Mutations in an antibody Fv directed at an acyl carrier protein

The site on this acyl carrier protein, from a Gammaproteobacteria bacterium, posed a problem of mixed chemistry. Its largely helical surface set aromatic and aliphatic side chains among acidic, basic and neutral polar groups, so a binder had to cover nonpolar surface while accommodating the charges beside it. Nothing was measured in a laboratory: all structures were predicted, and each effect was judged from the computed interface.

Target sequence: MSQQIEDYIVTHIAERRGIAEGEVDRQADMFENGYIDSLAVFNMILLLEERFGVRLTEQTLVDPSIYTVHGLAATIGRQIAGT

Starting Fv: VH: DVQLQESGPSLVKPSQTLSLTCSVTGDSITSDTWSWIRKFPGNRLEYMGFVDDAGETGYNPSLKSRISITRDTSKNQYYLDLNSVTTEDTATYYCANPSRDYWGQGTLVTVSA VL: DIVLTQSPATLSVTPGNSVSLSCRASQSVLMFLHWYQQKSHESPRLLIKYKKILESGIPSRFSGSGSGTDFTLSINSVETEDFGMYFCQQDVLWSVTFGGGTKLEIK

Here is the predicted structure of the unmutated complex.
Amino acid sequence: MSQQIEDYIVTHIAERRGIAEGEVDRQADMFENGYIDSLAVFNMILLLEERFGVRLTEQTLVDPSIYTVHGLAATIGRQIAGT
Amino acid sequence: DVQLQESGPSLVKPSQTLSLTCSVTGDSITSDTWSWIRKFPGNRLEYMGFVDDAGETGYNPSLKSRISITRDTSKNQYYLDLNSVTTEDTATYYCANPSRDYWGQGTLVTVSA
Amino acid sequence: DIVLTQSPATLSVTPGNSVSLSCRASQSVLMFLHWYQQKSHESPRLLIKYKKILESGIPSRFSGSGSGTDFTLSINSVETEDFGMYFCQQDVLWSVTFGGGTKLEIK
Repeated sequence: MSQQIEDYIVTHIAERRGIAEGEVDRQADMFENGYIDSLAVFNMILLLEERFGVRLTEQTLVDPSIYTVHGLAATIGRQIAGT
Repeated sequence: DVQLQESGPSLVKPSQTLSLTCSVTGDSITSDTWSWIRKFPGNRLEYMGFVDDAGETGYNPSLKSRISITRDTSKNQYYLDLNSVTTEDTATYYCANPSRDYWGQGTLVTVSA
Repeated sequence: DIVLTQSPATLSVTPGNSVSLSCRASQSVLMFLHWYQQKSHESPRLLIKYKKILESGIPSRFSGSGSGTDFTLSINSVETEDFGMYFCQQDVLWSVTFGGGTKLEIK
């Protein structure tokens, strides 16, 4: 369920930034809003891959949909359906 | 406001260890990734390595045999140790979080006999 | 190692004219390409992040474009305060490297 994945990402962001989960805009660009940076996103991707049993390819990572919490969760949800 | 300040010796002899401290105020070092970057004479920048929010490190492969980055979360400080220095290690050393545009003022370290 | 090659090494421009600075990567860095300015005796300053996102407080005359291996920093109507060094930087997959830099100087 992409909602479950979305919630996991939000919890991770909120914990790292010291903000409330409700303050995370799931539709906003995560990099532009400072929720995550380049090094942290690859660490989070490894955590998501392990947690949800998926592998994100280069083709997936070039897709601008991963710039938002909602889009990244949807991408992972599609990967789960394909495994 | 986040501020970073480098401290340590300005002169180190060849074969010694260069040790620098970065003091961070205005943010916790456990909430982000913190880096060491140096600028050589001639204005070339070199990324040296980082310590992330979990305390994991990553190093420039050209330095991996000589570099160590550590932190002390109780002091909100992180450190650079560069072993076996030569005159080619003479540079201005910055502590930084480049993605957040946080930079120290830089400290010139000269390696000379 | 991902090598970033910046060209030209030096670019002379009359204030008011526009310029483009090139950064080429030896392999794809996806969108993880950033631009910094460094003036004499100052620390670097972030201009553009993730190839095209303008950092807060940076004038809109700066813009970034490109993808994959070929990236451009553009400065419309260069001002005297813009002279200095410009570096591209990539940080894909925990790899972090800087380009060799372009010096922007008054013509």

Antibody residues are marked heavy or light and numbered sequentially along each chain. Each step mutated the current lead, initially the starting Fv, and was compared with it.

Step 1. Light I53→Q in CDR-L2 was paired with light W94→M in CDR-L3. The isoleucine had rested against target E32, while the tryptophan had covered target L39, F42, N43 and L46 and hydrogen-bonded to N43. The pair underperformed badly in silico. No reliable pose emerged, and neither mutation could be blamed individually.

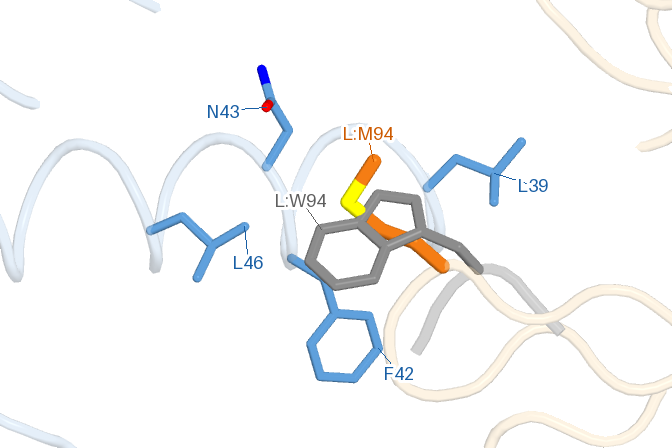
Light W94→M beside target L39, F42, N43 and L46, with the old side chain gray, the new one orange and target residues blue. These views use one predicted model apiece and draw its polar contacts as dashes; some don't hold up in repeat predictions, and the text doesn't count them.

Step 2. Light M31→E changed a CDR-L1 residue lying against target F31 and Y67, and light W94→N replaced the same broadly packed tryptophan. This variant ranked far worse, and the model could not place it with confidence. Trading two nonpolar side chains for polar ones may have cost too much packing.

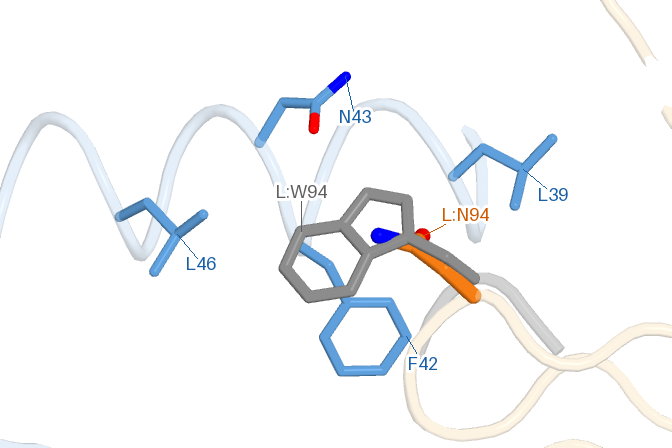
Light W94→N, overlaid on the starting pose, with target L39, F42, N43 and L46.

Step 3. Heavy R100→W removed a CDR-H3 charge near the similarly charged target R17, while light M31→L altered the contact with target F31 and Y67. By the model, the result was much less likely to bind. Without a dependable pose, the cause remained unclear.

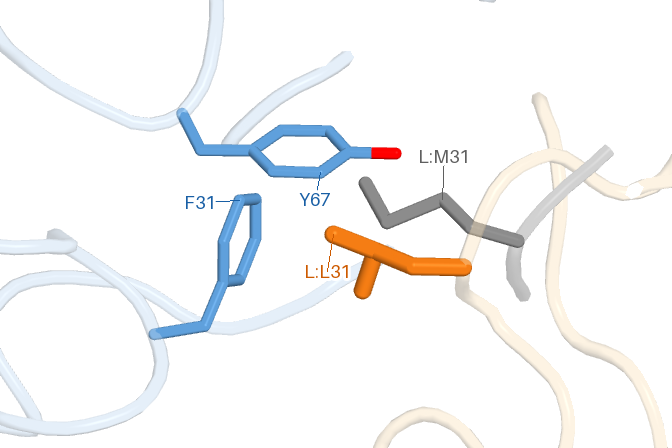
Light M31→L with target F31 and Y67.

Step 4. Light S28→N and light F32→I both fell in CDR-L1. The serine had only grazed target E58, whereas the phenylalanine had packed against target F31, S38, V41 and F42. The design ranked far worse, and its pose was uncertain. Loss of the well-embedded ring was the more plausible cause, although the pairing prevented a firm assignment.

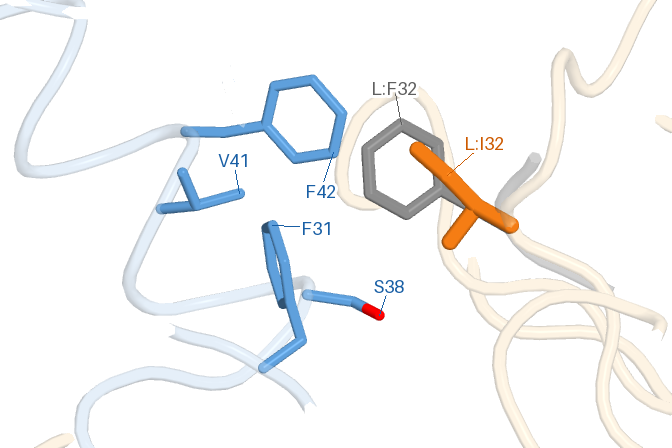
Light F32→I, overlaid on the starting pose, with target F31, S38, V41 and F42.

Step 5. Heavy D52→Y in CDR-H2 accompanied light L30→G in CDR-L1. The aspartate had scarcely reached target N43, and the leucine had leaned on target V62. The combination outperformed the start in silico and became the current lead. The tyrosine hydrogen-bonded to target R16 and packed against R16, A40 and N43. The glycine made little contact, but target Y67 gained a hydrogen bond from the light M31 backbone and packing from light F32, which left target V41. Both the tyrosine's reach and a resettled CDR-L1 may have contributed.

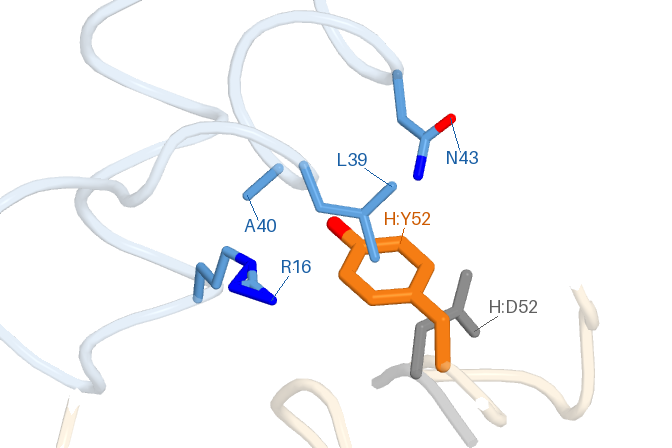
Heavy D52→Y with target R16, L39, A40 and N43.

Step 6. Light F32→M replaced the ring now lying against target F31, S38, F42 and Y67. This single mutation ranked far worse. Methionine touched the same residues, so its contacts explained little, but a flexible chain probably suited these aromatic neighbours less well than a rigid, flat ring.

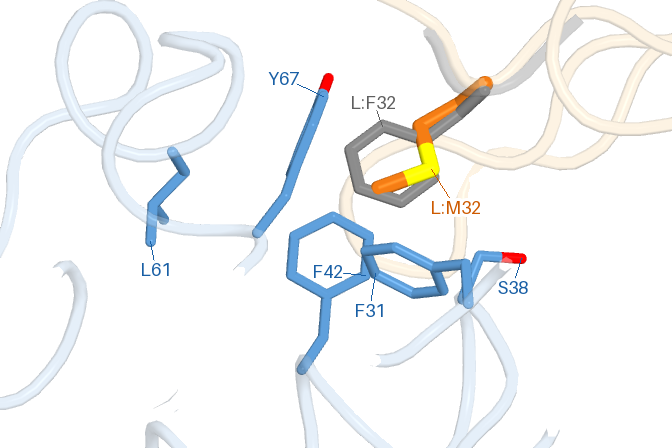
Light F32→M among target F31, S38, F42, L61 and Y67.

Step 7. Light Y50→H changed a CDR-L2 residue that packed on target F31 and hydrogen-bonded to the target S38 backbone. The variant was less likely to bind, by the model. Histidine retained the F31 contact, reached target D37 and made its own hydrogen bond to S38. Its smaller, more polar ring may have covered F31 less effectively.

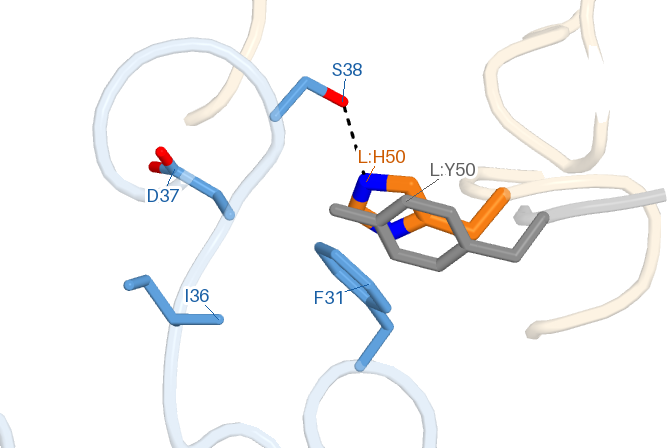
Light Y50→H with target F31, I36, D37 and S38.

Step 8. Heavy Y52→S removed the ring spanning target R16, A40 and N43, and light I53→K put a positive charge where isoleucine had met target E32. Together they underperformed by a wide margin in silico. Serine only brushed N43, lysine formed no salt bridge with E32, and heavy F50 lost its contact with target L39. Reduced packing on both chains was the likely cause.

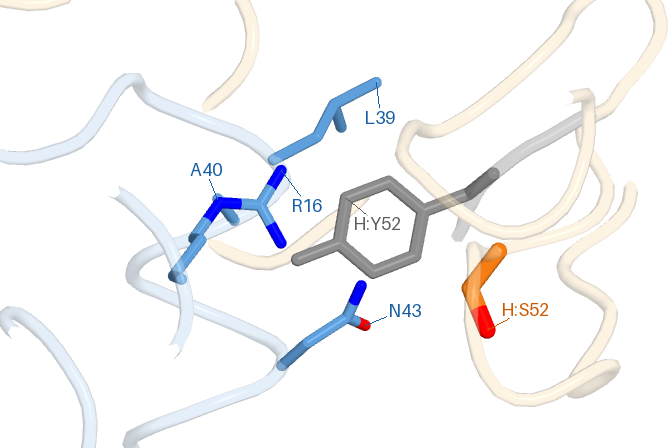
Heavy Y52→S with target R16, L39, A40 and N43.

Step 9. Heavy D53→W replaced the CDR-H2 partner in a salt bridge with target R16, and light Y50→I replaced the tyrosine engaging target F31 and S38. The model found this pair much less likely to bind. Tryptophan lay against target H12, while isoleucine kept only the F31 contact. Heavy D32 took over the bridge to R16 and light H34 bonded to S38, but these substitutes apparently did not compensate.

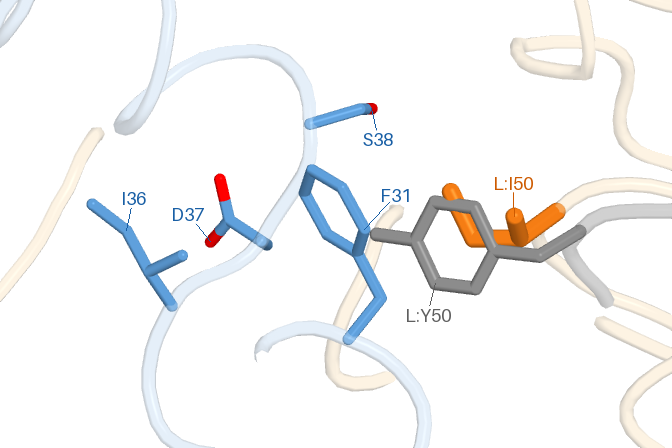
Light Y50→I with target F31, I36, D37 and S38.

Step 10. Heavy D32→Y removed a CDR-H1 acid close to target D37, while light D91→K reversed the charge of a CDR-L3 residue that touched and hydrogen-bonded to target S38. The variant ranked far worse. Tyrosine made only marginal contact with target R16, and lysine packed on target L39, with a backbone hydrogen bond to S38. A short carboxylate may have suited the serine better, though the two mutations were not separated.

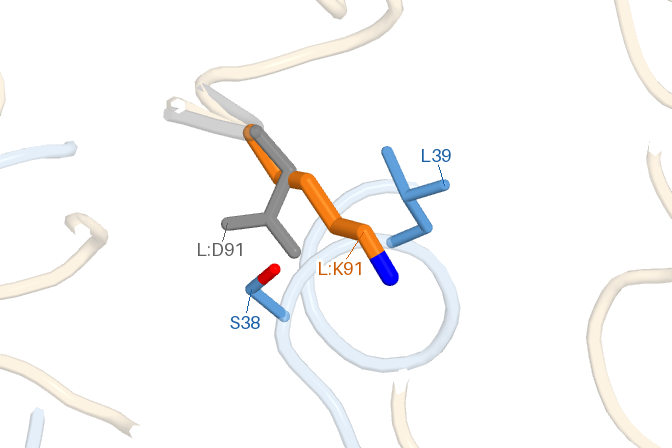
Light D91→K with target S38 and L39.

Step 11. Light M31→K changed a residue that packed on target Y67 and hydrogen-bonded to it through the backbone. Lysine outperformed methionine in silico and was carried forward in the current lead. It preserved both interactions and added salt bridges to target D29 and E32. Its hydrocarbon stem probably stood in for methionine while its charged tip reached the acids.

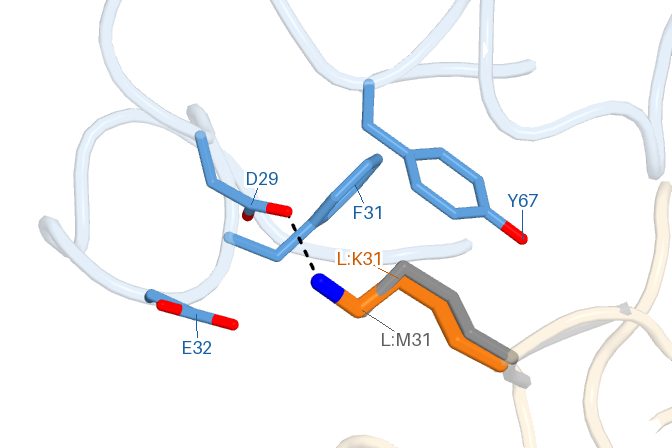
Light M31→K with target D29, F31, E32 and Y67.

Step 12. Light Y50→K replaced the ring resting on target F31. By the model, this design was far less likely to bind, and it had no trustworthy pose. With histidine and isoleucine, the result suggested that the position favored a large aromatic ring.

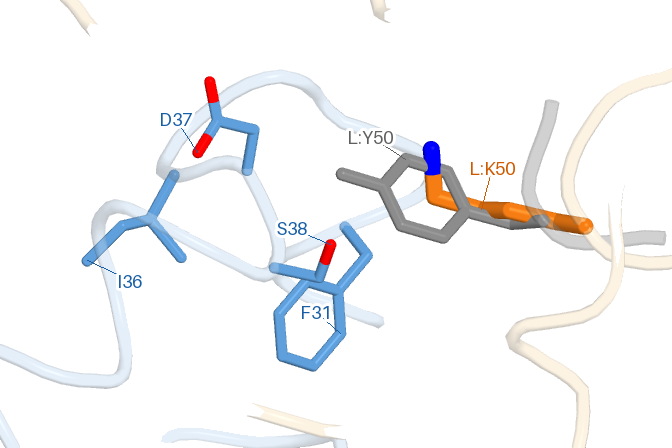
Light Y50→K with target F31, I36, D37 and S38.

Step 13. Light L93→I altered a CDR-L3 side chain touching target F42, E58 and L61. The isomer ranked worse. It contacted target V41, F42 and L61, but light F32 and light W94 both lost their packing on F42, with the tryptophan gaining E58 and L61. Branching next to the backbone may have displaced these neighbours.

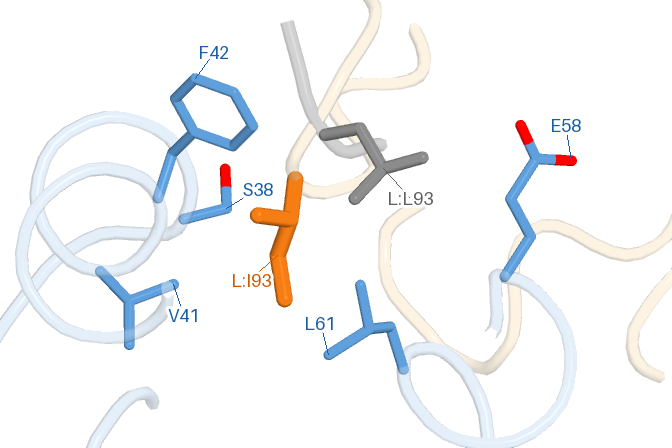
Light L93→I with target S38, V41, F42, E58 and L61.

Step 14. Light F32→W enlarged the ring that met target F31, S38, F42 and Y67. It underperformed severely in silico. Tryptophan kept those partners and added a hydrogen bond to the target L61 backbone, so the contacts did not account for the drop. Together with the isoleucine and methionine variants, this suggested a space closely matched to phenylalanine.

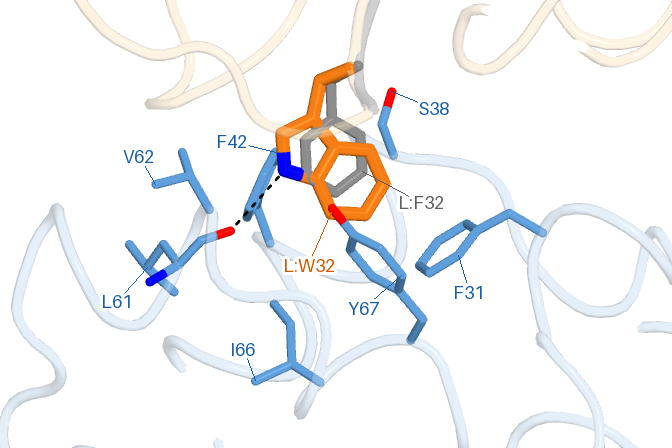
Light F32→W among target F31, S38, F42, L61, V62, I66 and Y67.

Step 15. Light K31→D reversed the charge that bridged target D29 and E32, at a position also bound to target Y67. The variant ranked worse. Both Y67 interactions survived, but the salt bridges disappeared. This supported charge pairing as the lysine's contribution and fitted the earlier result with glutamate.

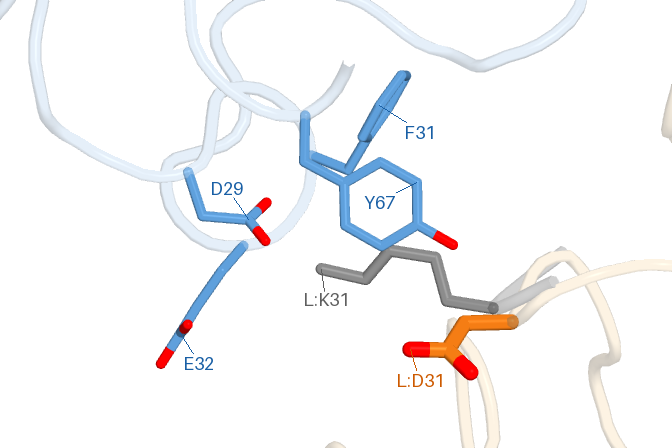
Light K31→D with target D29, F31, E32 and Y67.

Step 16. Light L93→Q was combined with light W94→M. The leucine had touched target F42, E58 and L61, and the tryptophan had packed on target F42, N43 and L46 while hydrogen-bonding to N43. The pair was more likely to bind, by the model, and became the current lead. Glutamine touched only L61, methionine lay across target L39, F42 and N43, and light K31 gained contact with target F31, while heavy T33 left L39. A more pliable CDR-L3 may have seated better. Because light W94→M had also featured in step 1, that loss probably reflected light I53→Q or the different background.

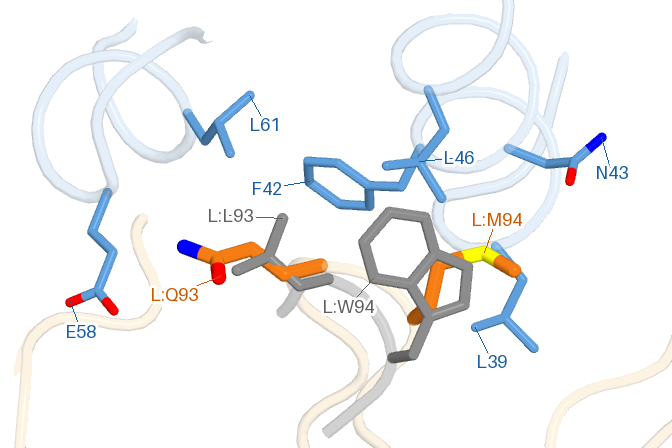
Light L93→Q and W94→M with target L39, F42, N43, L46, E58 and L61.

Step 17. Light S28→F put a ring where serine had barely reached target V62. The design ranked far worse. Phenylalanine made no more contact than serine, while light K31 lost its backbone bond to target Y67, light F32 left target F42, and light Q93 moved from target L61 to E58 and V62. The added bulk probably disturbed CDR-L1.

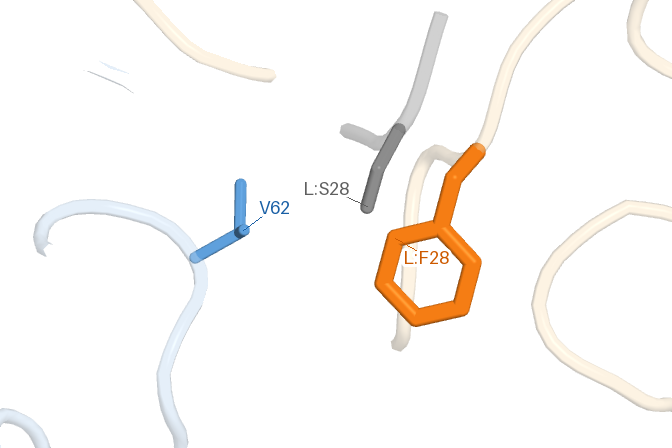
Light S28→F with target V62.

The best design came from step 16 and carried heavy D52→Y with light L30→G, M31→K, L93→Q and W94→M. It ranked far better than the start, with a confidently predicted interface.

Final Fv: VH: DVQLQESGPSLVKPSQTLSLTCSVTGDSITSDTWSWIRKFPGNRLEYMGFVYDAGETGYNPSLKSRISITRDTSKNQYYLDLNSVTTEDTATYYCANPSRDYWGQGTLVTVSA VL: DIVLTQSPATLSVTPGNSVSLSCRASQSVGKFLHWYQQKSHESPRLLIKYKKILESGIPSRFSGSGSGTDFTLSINSVETEDFGMYFCQQDVQMSVTFGGGTKLEIK

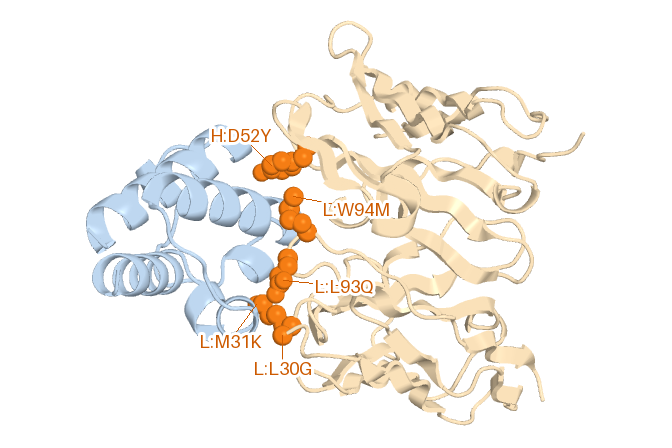
The final complex, with the target pale blue, the binder pale orange and side chains that differ from the start as orange spheres.

Overall, the predictions favored an aromatic core bordered by matched charges. The firmest preferences were phenylalanine at light 32, against target F31, S38, F42 and Y67, and tyrosine at light 50, against target F31. Lysine at light 31 supplied a long stem for target Y67 and a positive charge for target D29 and E32. Target L39 and F42 were covered by nonpolar side chains at heavy 50 and light 92, 94 and 96, with methionine serving at light 94 alongside glutamine at light 93.

Evidence from paired mutations was weaker, but it favored tyrosine at heavy 52 and aspartate at heavy 53 around target R16, aspartate at light 91 for target S38, isoleucine at light 53 and glycine at light 30. The predictions argued against bulk at light 28, an acid at light 31, isoleucine at light 93, and every tested replacement of the rings at light 32 and 50, even those that added contacts.